The target was RNA pyrophosphohydrolase from unclassified Candidatus Pelagibacterales.

Target sequence: MLKEKYRRGVGMMIINKNQEIFIGQRFEKDKSAWQMPQGGIDKGEKTVDAVKREMHEETGIKKNFEILYETKTWHYYKLPVNLQKKLWGGKFVGQKQKWFLIHFKGKDGEINIKTKKPEFKKWKWTSSKKMMELIVPFKKKLYSDVVSEMAEELNNNN

Starting minibinder sequence: SVMEDLYEIAQNVPGKALIEIIEFLMYDLARSFRKKGLRLTEEEQKEWDRLVEKFKNRPPGGLTKEEVDELIDFAVRVINRWLS

The predicted pose of the binder on its target:
Amino acid sequence: MLKEKYRRGVGMMIINKNQEIFIGQRFEKDKSAWQMPQGGIDKGEKTVDAVKREMHEETGIKKNFEILYETKTWHYYKLPVNLQKKLWGGKFVGQKQKWFLIHFKGKDGEINIKTKKPEFKKWKWTSSKKMMELIVPFKKKLYSDVVSEMAEELNNNN
Amino acid sequence: SVMEDLYEIAQNVPGKALIEIIEFLMYDLARSFRKKGLRLTEEEQKEWDRLVEKFKNRPPGGLTKEEVDELIDFAVRVINRWLS
Repeated sequence: MLKEKYRRGVGMMIINKNQEIFIGQRFEKDKSAWQMPQGGIDKGEKTVDAVKREMHEETGIKKNFEILYETKTWHYYKLPVNLQKKLWGGKFVGQKQKWFLIHFKGKDGEINIKTKKPEFKKWKWTSSKKMMELIVPFKKKLYSDVVSEMAEELNNNN
Repeated sequence: SVMEDLYEIAQNVPGKALIEIIEFLMYDLARSFRKKGLRLTEEEQKEWDRLVEKFKNRPPGGLTKEEVDELIDFAVRVINRWLS
């Protein structure tokens, strides 16, 4: 299980026709945990297959979307060093994630967060600015980097 | 992004915020291993509620390193059970 320094994962920036971003409030009892959908990659699973699976599991979206971009490099998310040292002797450092830009072309009624193992208790479309205000401070760097890379890709393809 | 040190974070945020950070990290780590629908046991929930009550009103810097370790040790125990 813990032969890897970094656990592999995927994240997704899902945008609508107005370029608003999907965020969900996590189902845990923590009332302030808003985030973009994300999850781990299963053994042997391609990143694109993992992101489609996670999108369906967390938002119910399985059609009426287009994958516009996959980030060129891994984006790293490290645990605090105190936690690293106490978990598995510091051999596990954190996660590395590929992020996908996904244009959802369907209607809001196709979104369903009430899945078998729900991740989110609420969801909304939001601006990138408002998203950055809502997320936990320790994810702000990651999200800033992801948003910047996605924005560059959108501009280059216009 | 990098989170440097929970002791340093505890110096700069109120106890409520530190608690929220640690709880978030527990579930986020489990999610990276594809563990979903995870819950605390009844005993773990009672312990967590006691820790929350003990620390939620502490100002920045109001926890000792030993008190921060109480929160970290709880998180480590739960994470290890979830991923076992």

No experiment stands behind these structures or binding outcomes; all were computed predictions.

The first mutant changed the binder's E to I at position 4 and N to D at position 80, and the predicted verdict was beneficial. Loop residue 4 kept its backbone hydrogen bond to target V81, and as isoleucine it also packed against target P80 and F138, a nonpolar patch suited to a hydrocarbon side chain. In helix 4, where N80 had only grazed the target, D80 hydrogen-bonded to target W88. Either replacement could have helped, and both were carried forward in the reference, the best design so far.

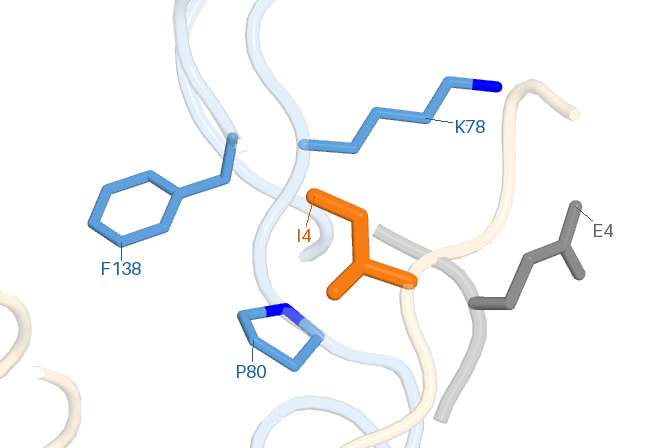
E to I at position 4, with the old side chain gray, the new one orange, and target K78, P80 and F138 blue. Dashes in these pictures mark polar contacts in a single prediction; only those that persist from model to model count as bonds in the text.

With Y to D at position 27 and L to A at position 29, predicted affinity fell far below that of the reference. In helix 2, D27 formed a salt bridge with target R26, while binder D28 lost its own, suggesting that the neighboring acids competed. A29 touched target W88, giving up the leucine's contact with target F92.

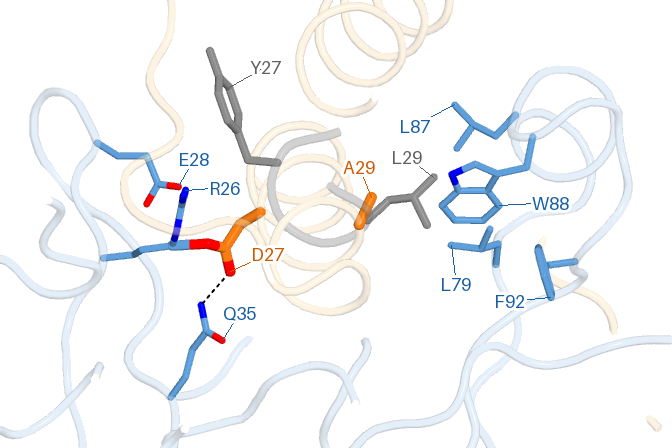
Y to D at position 27 and L to A at position 29, with target R26, Q35, W88 and F92.

It seemed from the prediction that F to W at position 33 and I to Y at position 79 left affinity much lower. F33 had rested against target L2, R7 and F92, and I79 against target L87 and W88. The larger rings may not have fitted, but the mutant could not be placed reliably enough to tell.

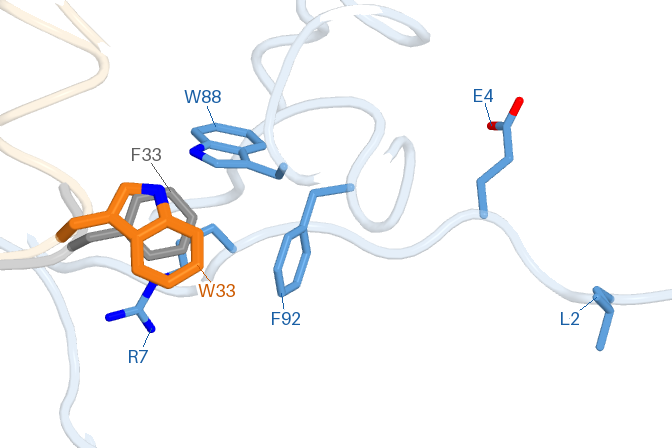
F to W at position 33, with target L2, R7, W88 and F92.

Y to N at position 27 and K to E at position 65 came next: modelled binding improved over the reference. Y27 had only brushed target R26, whereas the small, neutral N27 hydrogen-bonded to target E28. Unlike in the D27 mutant, binder D28 kept its salt bridge to target R26, and it now packed against that residue too. Position 65, in helix 4, made no lasting contact before or after, though its contribution was not tested separately. This mutant became the reference.

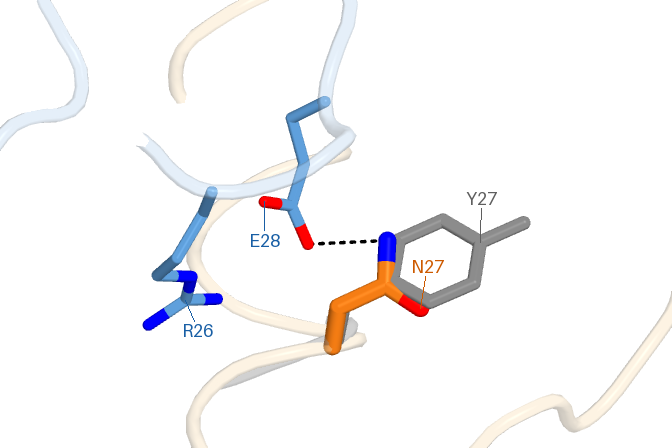
Y to N at position 27, with target R26 and E28.

On the next prediction, R to S at position 31 and K to W at position 36 made binding weaker. R31 in helix 2 had formed salt bridges with target E28 and E119, and K36 in the following loop with target E58 and E119. S31 managed a hydrogen bond to target E119, and W36 lay against target E57 and K117, but neither offered these acids a positive charge.

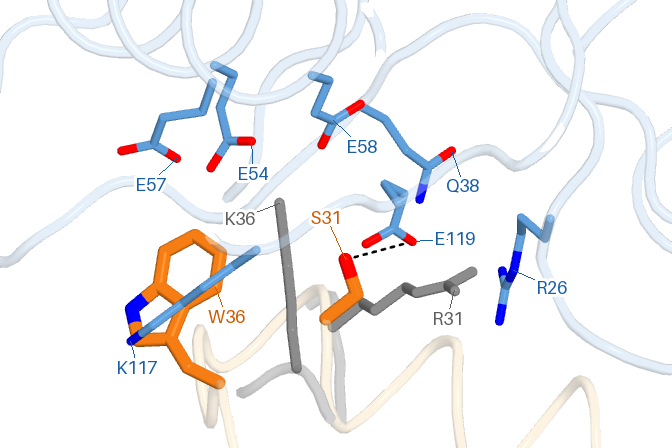
R to S at position 31 and K to W at position 36, with target E57, E58, K117 and E119.

With L to V at position 25 and L to F at position 29, the binder was expected to hold the target far less avidly. Both helix 2 positions kept their partners, with V25 adding target L83 and F29 adding target L79. However, binder F33 and I79 both lost contact with target W88, so the reshaped side chains may have disturbed the packing nearby.

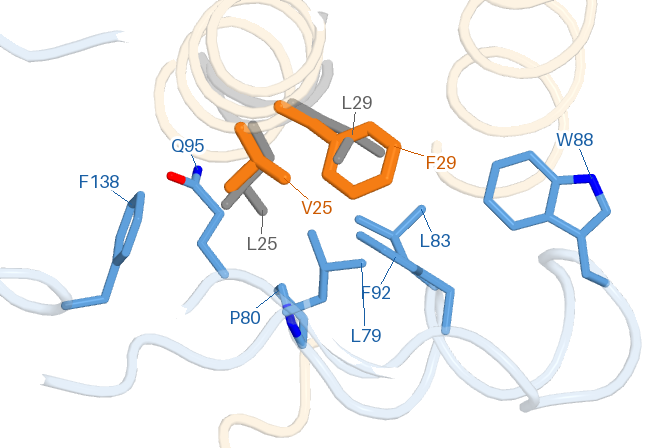
L to V at position 25 and L to F at position 29, with target L79, P80, L83, W88 and F92.

R to S at position 31 with F to L at position 55 was computed to be inconsequential. S31 lost the arginine's salt bridges but also removed a positive charge from beside target R26, perhaps an even trade. Position 55, in helix 3, had no stable target contact either way. The reference stayed, and the result pointed to the K36 replacement as the likelier cause of the earlier S31 mutant's decline.

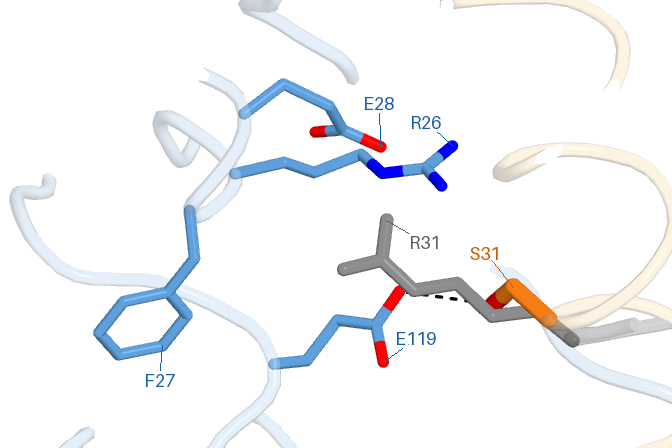
R to S at position 31, with target R26, E28 and E119.

For D to S at position 73 and L to R at position 83, computed affinity decreased sharply relative to the reference. In helix 4, S73 could not maintain the aspartate's salt bridge to target K86. R83 still lay against target W88, but brought a charge where leucine had supplied a nonpolar surface.

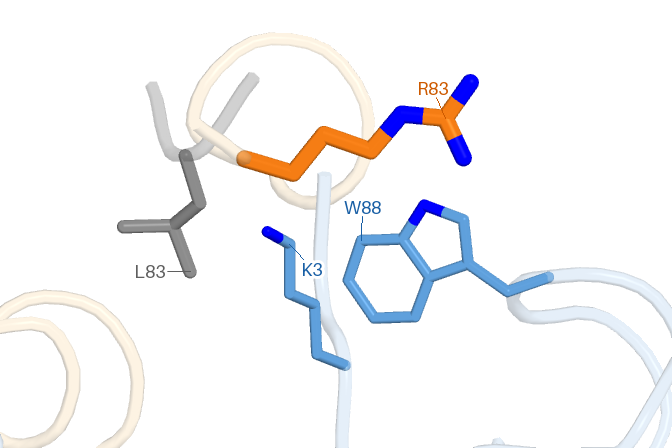
L to R at position 83, with target K3 and W88.

D to N at position 28 and D to T at position 69 appeared to leave predicted affinity far lower. D28 had paired with target R26 and K139 and hydrogen-bonded to target Y77; the similarly sized but neutral N28 only hydrogen-bonded to target Q38. T69, in helix 4, lost the salt bridge to target K86. Removing negative charge opposite basic residues was the plausible cost.

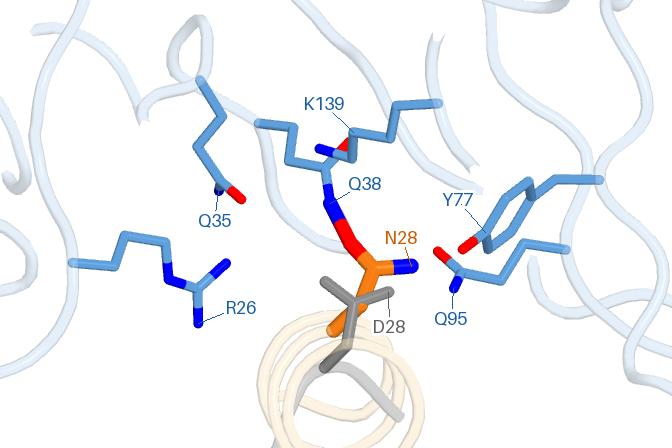
D to N at position 28, with target R26, Q38, Y77 and K139.

L to D at position 6 was paired with F to L at position 24: modelled binding deteriorated greatly. L6 in helix 1 had packed against target P80 and N82, and F24 in helix 2 against target R26, A33, V136, F138 and K139. No dependable bound arrangement emerged, so lost hydrophobic packing was only a possible explanation.

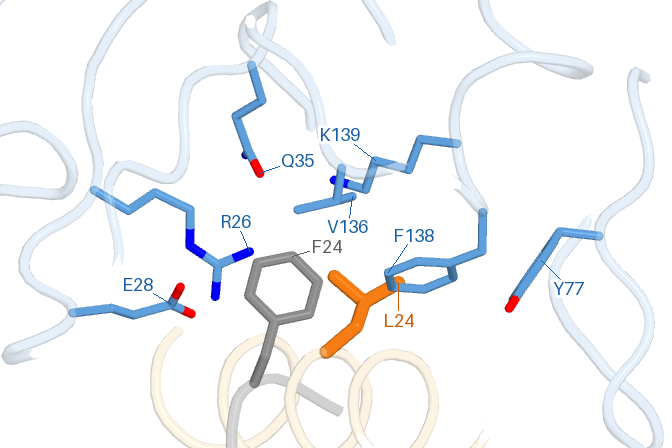
F to L at position 24, with target R26, V136, F138 and K139.

As predicted for the following mutant, F to M at position 24 and K to I at position 36 made binding much weaker. The flexible M24 retained only target A33 and V136 from the ring's broad footprint. I36 touched target K117 but could not replace the lysine's salt bridges to target E58 and E119.

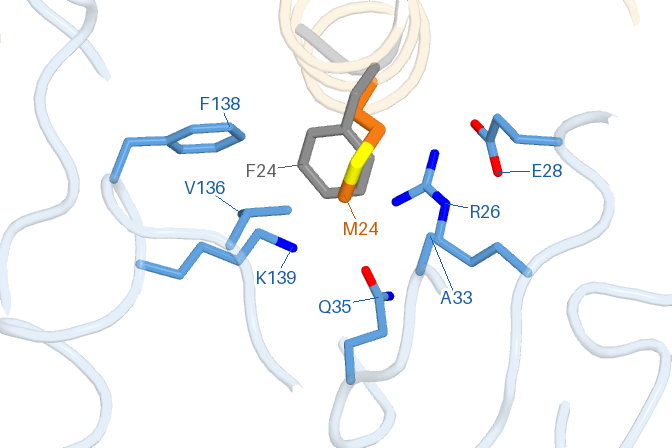
F to M at position 24, with target R26, A33, V136 and F138.

With L to N at position 6 and I to L at position 79, the binder was predicted to engage the target much less avidly. One replacement put a polar amide where leucine had met target P80; the other altered the branching of a side chain that had met target L87 and W88. The modelled complex was too uncertain to show which mattered.

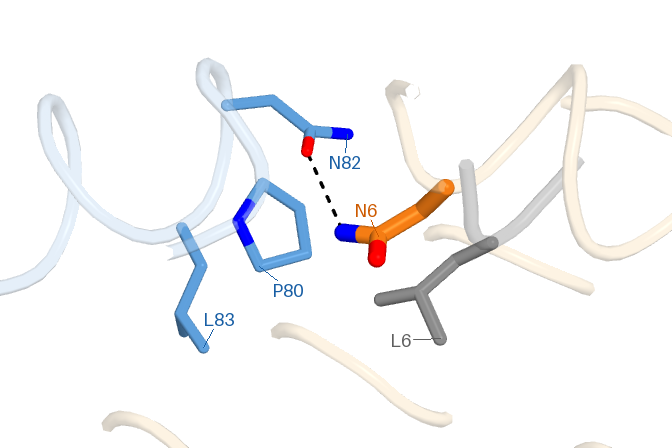
L to N at position 6, with target P80, N82 and L83.

For R to G at position 31 and F to Y at position 33, the computed verdict was strongly detrimental. Glycine may have loosened helix 2, and tyrosine's hydroxyl may have been unwelcome where F33 had sat against target R7, W88 and F92. Without a trustworthy placement, neither idea could be checked.

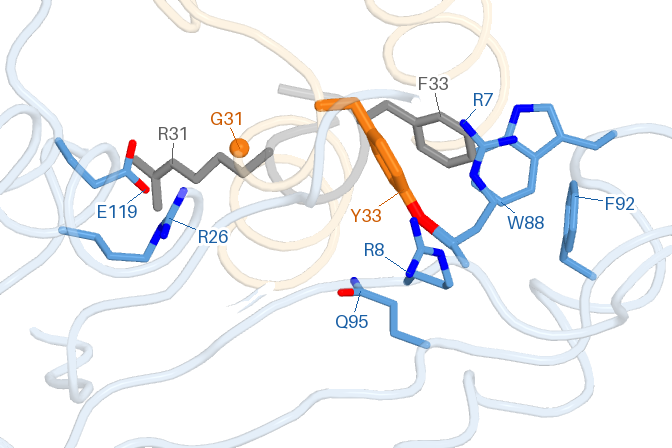
R to G at position 31 and F to Y at position 33, with target R7, R26, W88, F92 and E119.

In the mutant carrying D to A at position 5 and L to K at position 83, expected affinity dropped steeply relative to the reference. Loop residue D5 had hydrogen-bonded to target N82, which an alanine side chain cannot do, and binder L83 had leaned on target W88. The new contacts could not be established, although both positively charged replacements at position 83 had now appeared in much poorer mutants.

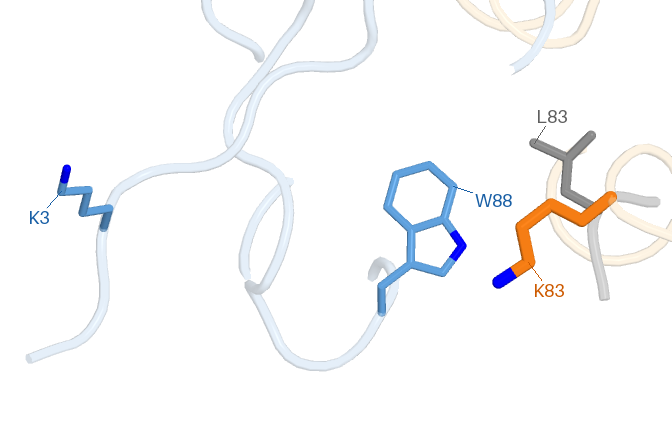
L to K at position 83, with target K3 and W88.

F to K at position 24 came with D to Q at position 80: predicted binding deteriorated severely against the reference. K24 gained a salt bridge to target D30 but kept only target F138 among the ring's partners. Q80 exchanged the hydrogen bond to target W88 for contact with target L87. The new charge pair apparently did not repay these losses.

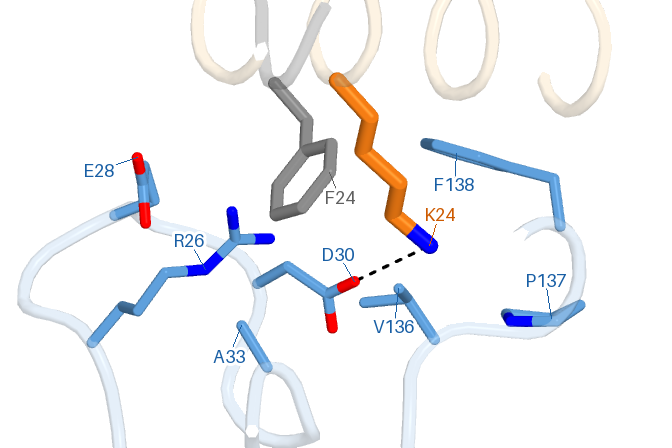
F to K at position 24, with target R26, D30, V136 and F138.

The best design overall combined E to I at position 4, Y to N at position 27, K to E at position 65 and N to D at position 80. It was predicted to bind far better than the start, with a confidently modelled interface.

Final sequence: SVMIDLYEIAQNVPGKALIEIIEFLMNDLARSFRKKGLRLTEEEQKEWDRLVEKFKNRPPGGLTEEEVDELIDFAVRVIDRWLS

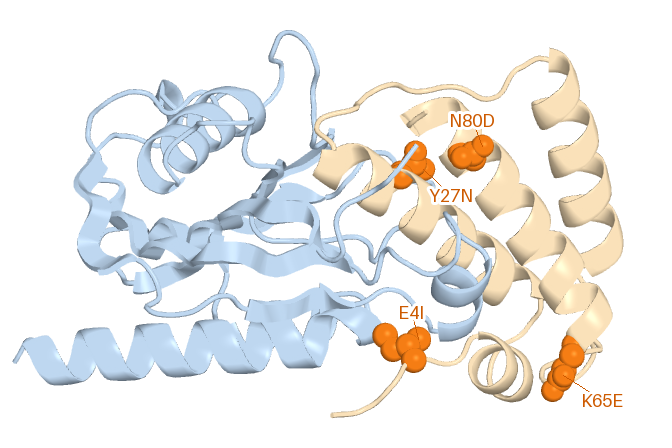
The final complex, with the target pale blue, the binder pale orange and the side chains that differ from the start as orange spheres.

The predictions favored a binder that covered two nonpolar patches: I4, L6, L25 and an aromatic F24 around target P80 and F138, and L29, F33, I79 and L83 around target L87, W88 and F92. Alongside these, they favored complementary charges, with D28 facing target R26 and K139, D69 and D73 facing target K86, and K36 and the untested R34 facing the acidic region around target E54, E57 and E58. Small hydrogen-bonding side chains suited positions 27 and 80, while position 31 could tolerate serine.

Because replacements came in pairs, these individual preferences remained inferences. The predictions argued against removing the ring at position 24, resizing the packed hydrophobic residues or making them polar, neutralizing the salt-bridging aspartates or K36, and placing another acid at position 27. A new contact was no guarantee of improvement when established ones were lost.